# Mutating a helical minibinder against FliS

The target is FliS, a bacterial flagellar secretion chaperone, and the binder has 85 residues. Structures are computed, and every statement about binding is a prediction from those models rather than a measurement.

Target sequence: MSSNNGYEKYKKVDVSTASQNRLIVMLYDGAIKFLETACAAMDKKHGTEEAHNNIVKAQEIIYELLSSLNYEAGDIAHRLASIYTYMNQKLTEGNISKTKPPLLEVIRYLKELKTAWEGVEEQMSKANTENKTSANNNNSKDNSSSSSNTDSKLNITG

Starting design: DSLIEEVAKELLSMSPSEISALIQKLVNRVARKYERKMARKGIPVDVSAALSSPEMSEEAKDALIKGMAQVVLEEDDDDDDDDDD

Predicted complex (target, then binder):
């Protein structure tokens, strides 16, 4: 009974969810840009205040992401919280030491997660397009539907 | 196996409804901040209606999302919390 809802949800959320993913990507991009600016400021004679201000701005974005996690969405929210907490700790270390390596580490992690969010957005756009041409795809996908109640699976437990 | 790599793989495997559940709180909070800021400028905006509108172009939706992101990126915005001195 409940498997039908999952299938229909793919069709319904493509417009709203894609726009929501855009917001996430833009917040990540903003944090990255603040940290890149902080790294550049560390090369300046009197860039300490500029580096500090930009690090703090990036930390504020990460705090917003952290404080807005919906833990009822599952274990993924707890894992993201651990990552965001680690990032903010690293940024504090870089701010105290006025060195680039902690910032560059966080930038790398933000870019990896941003790429994942962009992939999510792309998958949603692709699923929307494939929905129009998916008339014949049930031949290859029928093998593994319905796992909650029944038995129609030939050999999943085998 | 870094935690980042595990999370990235999990995000890519999640359904649209699971993704929406994960990020809906953030989107709602940012939208309310944006709507409040625009109302102070005399420009009432309904973010939910705008982003759901099929008549709004993708370019216009992108501009709206950028404006919402800007609220977070410029969050030294003043709350009036020192009016009592």
């Amino acid at each position: 009974m409940s498997s039908n809802n999952g299938y229909e949800k793919y069709k319904k959320v493509d417009v709203s969810t894609a726009s929501q993913n855009r917001l996430i990507v833009m917040l990540y991009d903003g944090a990255i840009k603040f940290l890149e600016t902080a790294c550049a400021a560390m090369d300046k004679k009197h860039g300490t205040e500029e580096a500090h201000n930009n690090i703090v701005k990036a930390q504020e974005i990460i705090y917003e992401l952290l404080s807005s996690l919906n833990y009822e969405a599952g274990d993924i929210a707890h894992r993201l919280a651990s990552i965001y907490t680690y990032m903010n700790q690293k940024l504090t270390e870089g701010n105290i030491s006025k060195t680039k390596p902690p910032l560059l580490e966080v930038i790398r992690y933000l870019k990896e997660l941003k790429t994942a969010w962009e992939g999510v957005e792309e998958q949603m756009s692709k699923a929307n397009t494939e929905n129009k041409t998916s008339a014949n795809n049930n031949n290859s996908k029928d093998n593994s539907s319905s796992s909650s109640n029944t038995d129609s699976k030939l050999n999943i437990t085998g | 196996d870094s935690l980042i790599e595990e999370v990235a793989k999990e995000l890519l495997s999640m359904s649209p409804s699971e993704i929406s559940a994960l990020i809906q709180k953030l989107v709602n909070r940012v939208a309310r901040k944006y709507e409040r800021k625009m109302a102070r400028k005399g420009i009432p905006v309904d973010v939910s209606a705008a982003l759901s509108s099929p008549e709004m172009s993708e370019e216009a939706k992108d501009a709206l999302i950028k404006g919402m992101a800007q609220v977070v990126l410029e969050e030294d915005d003043d709350d009036d919390d020192d009016d009592d001195d």

Binder helix 1 lies along target I76, R79, I83 and L113. Helix 2 runs from target W117 toward E64, and helix 4 covers target L23, M26 and F34. Each variant is built on the working design, the best so far, which is initially the starting design.

## Helices 2 and 4 around target L23 and E64

L26V/K33Q/L51K appears to compromise predicted binding. Binder L26 reaches target I24, L27, E64 and S68, whereas the shorter valine keeps only S68. Glutamine 33 trades a salt bridge with target E64 for a hydrogen bond, and position 51 stays peripheral. Either loss could matter.

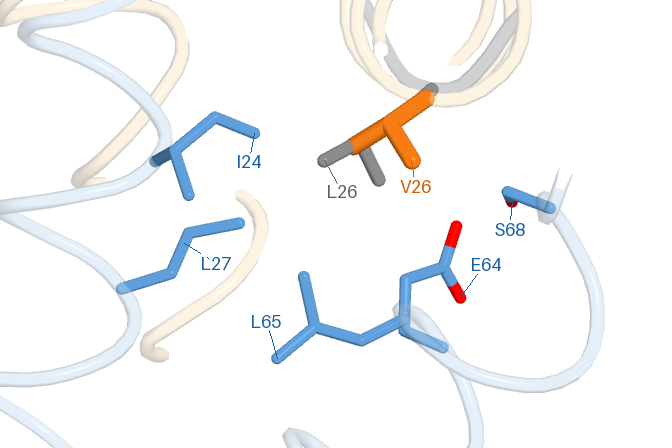
L26V beside target I24, L27, E64 and S68, with the old side chain gray, the new one orange and target residues blue. Only one of the repeated predictions is pictured each time, with dashes for its possible hydrogen bonds; the text counts only contacts that most of the models share.

The K66W/M68Y variant may well bind far less tightly than the working design in the model. The aromatics meet the same target residues as before, M26 and L23 respectively, while binder I65 loses M26. These small shifts do not explain so large a drop.

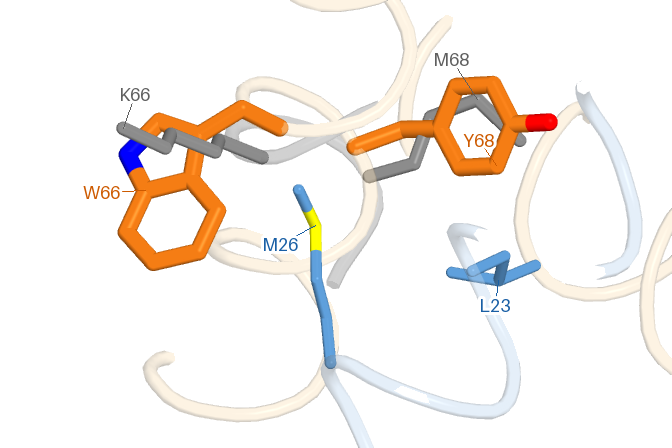
K66W/M68Y with target L23 and M26.

## Helix 1 and the surface near target W117

V7F/A69F produces looser predicted binding. Phenylalanine 7 gains target L113 and W117 but gives up R79 and I83, while phenylalanine 69 adds target L27 and G30. Binder L3, I19 and L73 each lose a partner, so the rings may displace existing packing.

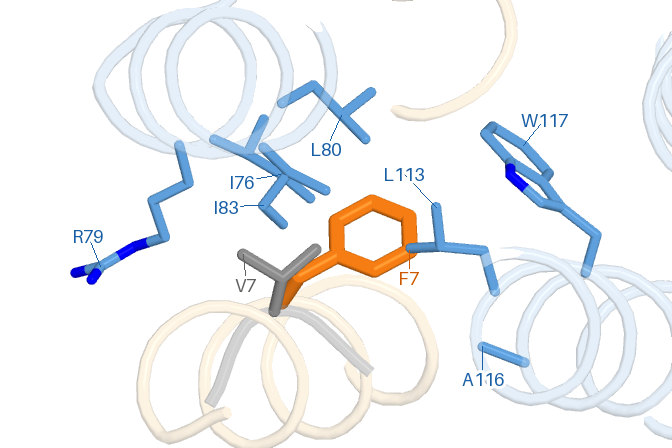
V7F among target I76, R79, L80, I83, L113 and W117.

Relative to the working design, L11D/S15T gives a much poorer predicted binder. Binder L11 rests against target I76 and W117; aspartate only grazes I76 and loses W117. Position 15 has no stable contact either way, so a charge on this nonpolar patch is the likelier cause.

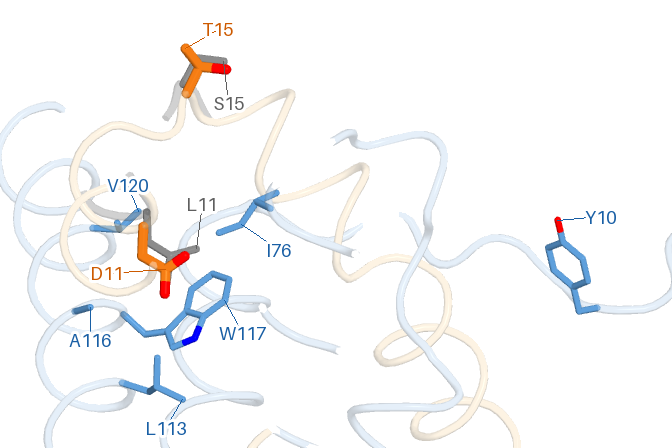
L11D/S15T near target I76, A116, W117 and V120.

With L12N/I23M/V27L, the binder likely ranks below the working design in predicted affinity. Asparagine loses the hold of binder L12 on target G119 and V120, along with its backbone hydrogen bond to Q123. Methionine 23 keeps target I24 and W117 and adds L69, but leucine 27 only brushes Q20. The effects cannot be separated.

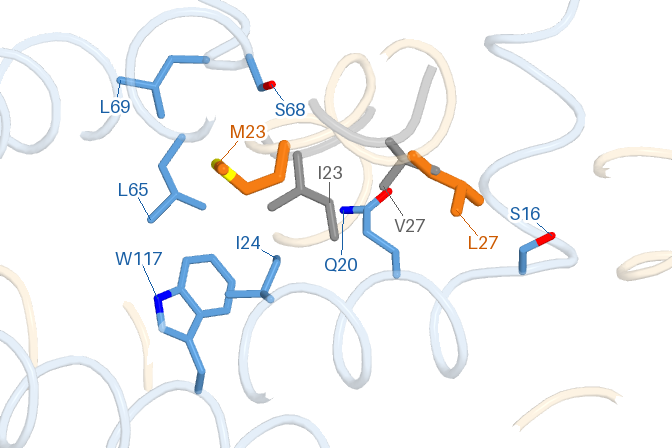
I23M/V27L near target Q20, I24, L69 and W117, with the old binder laid onto the new pose.

I19W/V30L appears to weaken binding in the model. Tryptophan keeps target W117 and V120 and adds T17, Q20, N21 and M124; leucine 30 adds target E64. Meanwhile binder L12 loses target V120 and its bond to Q123, suggesting that the extra bulk unsettles neighbors.

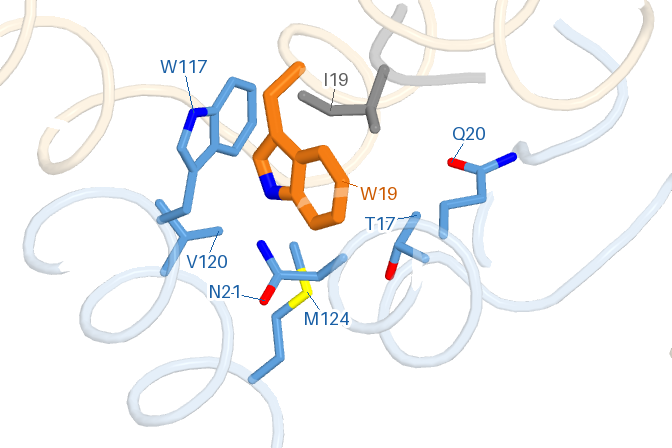
I19W with target T17, Q20, N21, W117, V120 and M124.

The L22F/V27L/K33F variant is expected to bind much less tightly than the working design. Phenylalanine 22 retains the leucine's pocket of target A73, I76, A77, L80 and W117 and adds L69, while position 27 still meets target Q20. Phenylalanine 33 forfeits the salt bridge to target E64. That loss or a strained pocket could be responsible.

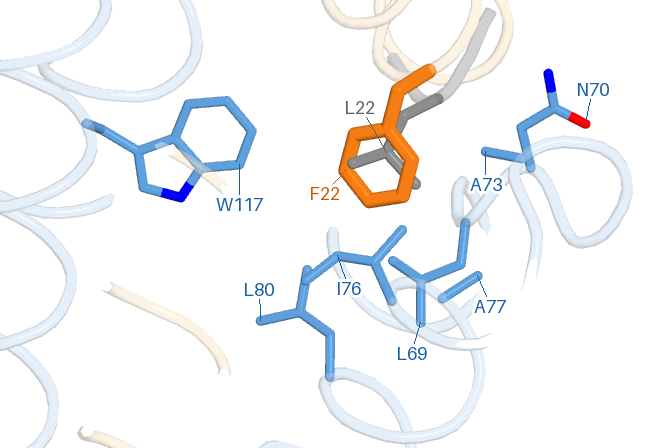
L22F among target L69, A73, I76, A77, L80 and W117.

## Helix ends and the target L27 face

I4L/K33R/L73F produces tighter predicted binding, and all three mutations enter the working design. Leucine 4 keeps target Y109, E112 and L113 but lets go of I83, and arginine 33 preserves the E64 salt bridge. Phenylalanine 73 retains target G30, F34 and I61, adding L27 and a backbone hydrogen bond to K57. Fuller coverage of this nonpolar patch is a plausible benefit, though no variant isolates it.

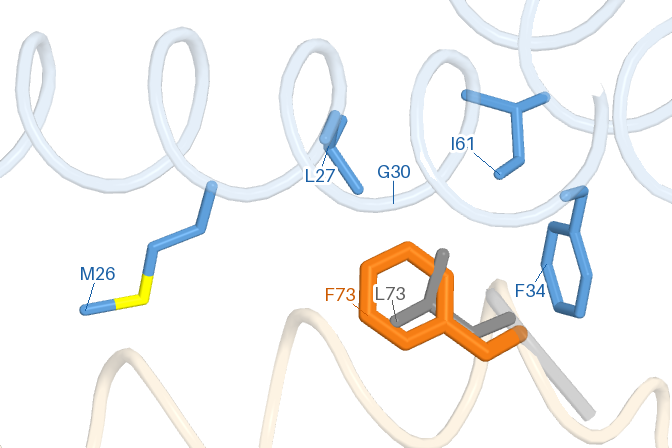
L73F against target M26, L27, G30, F34 and I61.

Relative to this new working design, A8L/V30F makes a poorer predicted binder. Leucine 8 reaches target E112 and L113, which alanine did not, and phenylalanine 30 extends from target L23 to L27 and E64. Binder V72 and L26 lose L27 and E64 respectively, so the ring may merely take over occupied space.

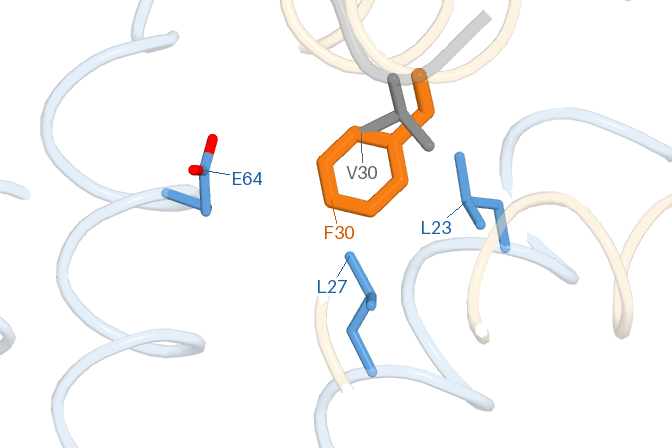
V30F with target L23, L27 and E64.

## The target I76 patch and the E64 edge

With L11R/L26V, the binder likely falls far below the working design in predicted affinity. Arginine 11 leaves target I76 and W117 for A116, and valine 26 loses target L27 and E64 while picking up L65. Both positions also feature in earlier weaker variants, and both may contribute here.

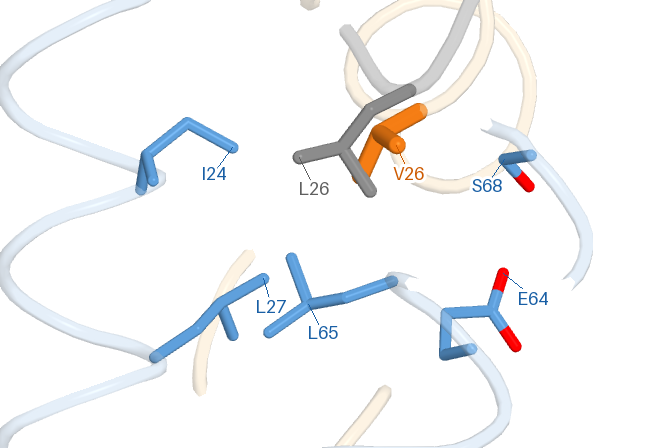
L26V with target I24, L27, E64, L65 and S68.

L3K/R29D appears neutral for predicted binding and is not carried forward. Lysine 3 abandons the leucine's contacts with target R79 and I83. Aspartate 29 replaces a salt bridge to target E64 and hydrogen bonds to S67 and S68 with a like charge near E64. The contacts do not explain this tolerance.

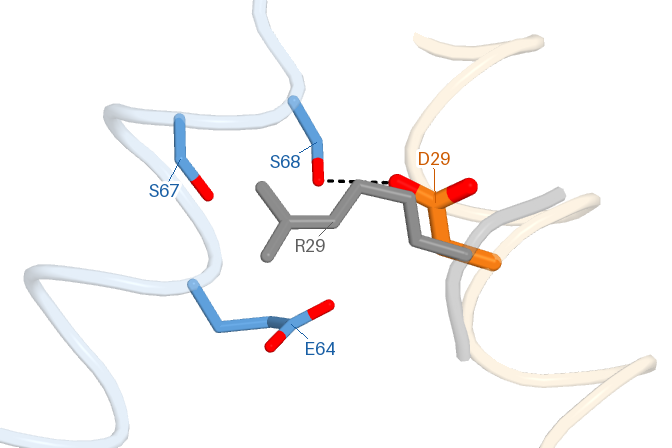
R29D near target E64, S67 and S68.

The L22N/K25S/A69F variant may well bind far more weakly than the working design in the model. Polar asparagine 22 withdraws from the leucine's pocket, only skimming target L69, N70 and A73. Serine 25 swaps packing against target S68 for a hydrogen bond to its backbone, and phenylalanine 69 spreads from target M26 to L27, G30 and I61. The vacated pocket is the leading suspect.

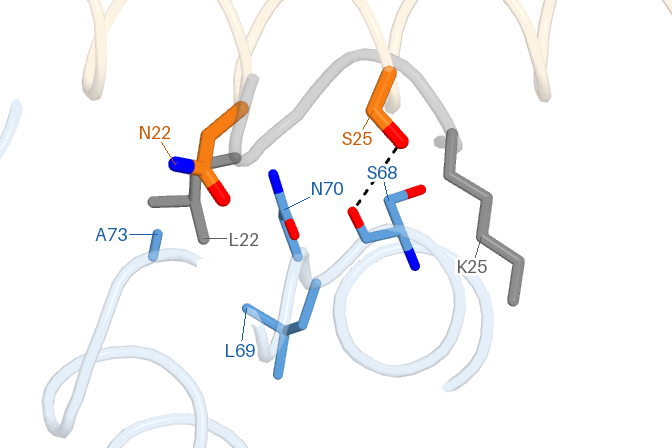
L22N/K25S near target S68, L69, N70 and A73, with the old binder laid onto the new pose.

L11R/R33K produces much looser predicted binding. Lysine 33 maintains the salt bridge to target E64. Arginine 11 touches target A116, W117 and V120 but loses I76, and binder I19 loses W117. Every charged replacement at position 11 accompanies a large drop, suggesting that this site needs a nonpolar side chain.

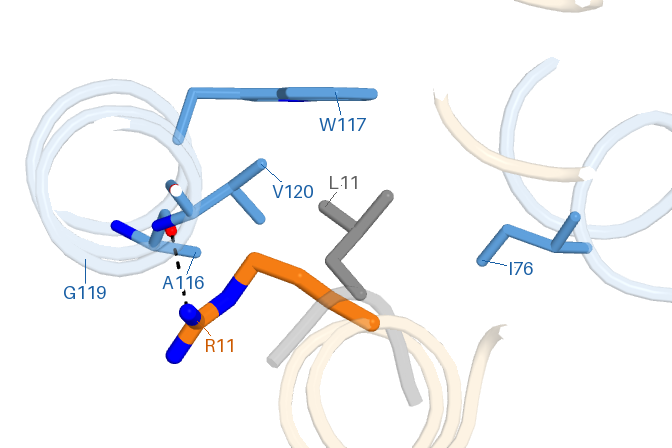
L11R among target I76, A116, W117, G119 and V120.

Relative to the working design, L22D/V27I yields a far poorer predicted binder. Of the leucine's pocket, aspartate 22 retains only target A73, while isoleucine 27 keeps target Q20 and adds L23. A carboxylate is costly to bury, and the results with asparagine and phenylalanine also fit a pocket suited to leucine's size and nonpolar character.

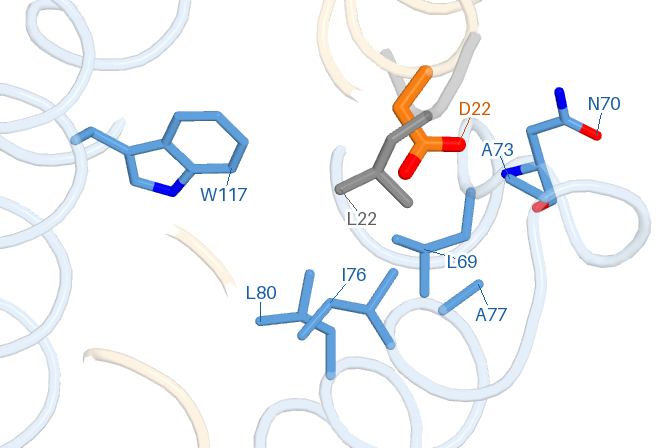
L22D with target A73, I76, A77, L80 and W117.

## The N-terminus and the target R22 edge

With D1M/D62E, the binder likely ranks above the working design in predicted affinity, and both mutations are kept. Position 1 goes from grazing target Y109 to having no stable contact. Glutamate 62 preserves the salt bridge with target R22 and, being one methylene longer, also lies against M26. That reach may help, but the two mutations are not tested apart.

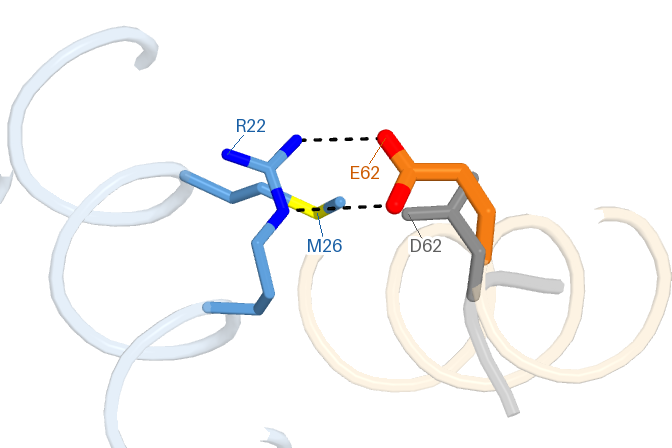
D62E with target R22 and M26.

## The whole interface

The best design carries D1M/I4L/K33R/D62E/L73F. It is predicted to bind far better than the starting design, with a confidently modeled interface.

Final design: MSLLEEVAKELLSMSPSEISALIQKLVNRVARRYERKMARKGIPVDVSAALSSPEMSEEAKEALIKGMAQVVFEEDDDDDDDDDD

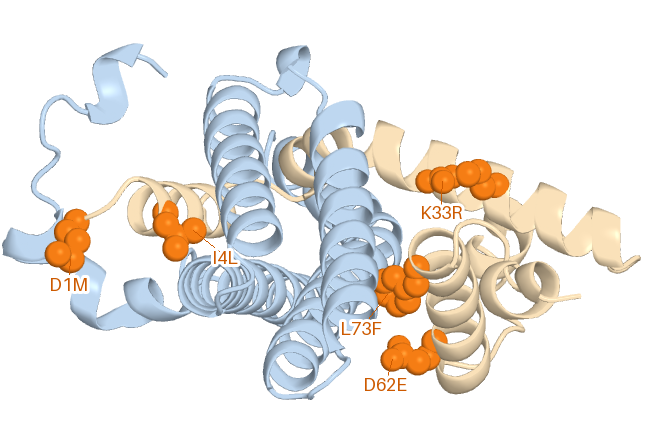
The final complex, with the target pale blue, the binder pale orange and side chains that differ from the start as orange spheres.

The predictions favor aliphatic side chains on the target's I76/L80/W117 surface, above all binder L11 and L22, supported by V7, L12 and I19. They also favor L26 against target I24 and L27, and the best design sets F73 against target F34 and I61. At the edges, it pairs a positive residue at binder 33 with target E64 and glutamate at binder 62 with target R22. Binder positions 3 and 29 appear more tolerant, at least when changed together.

The changes to avoid are charge at binder 11, polar or aromatic residues at 22, and a shorter side chain at 26. Extra bulk at binder 7, 19, 30, 66, 68 or 69 also appears only in variants with weaker predicted binding, although always alongside other mutations. The models favor side chains that extend the interface while leaving their neighbors' packing in place.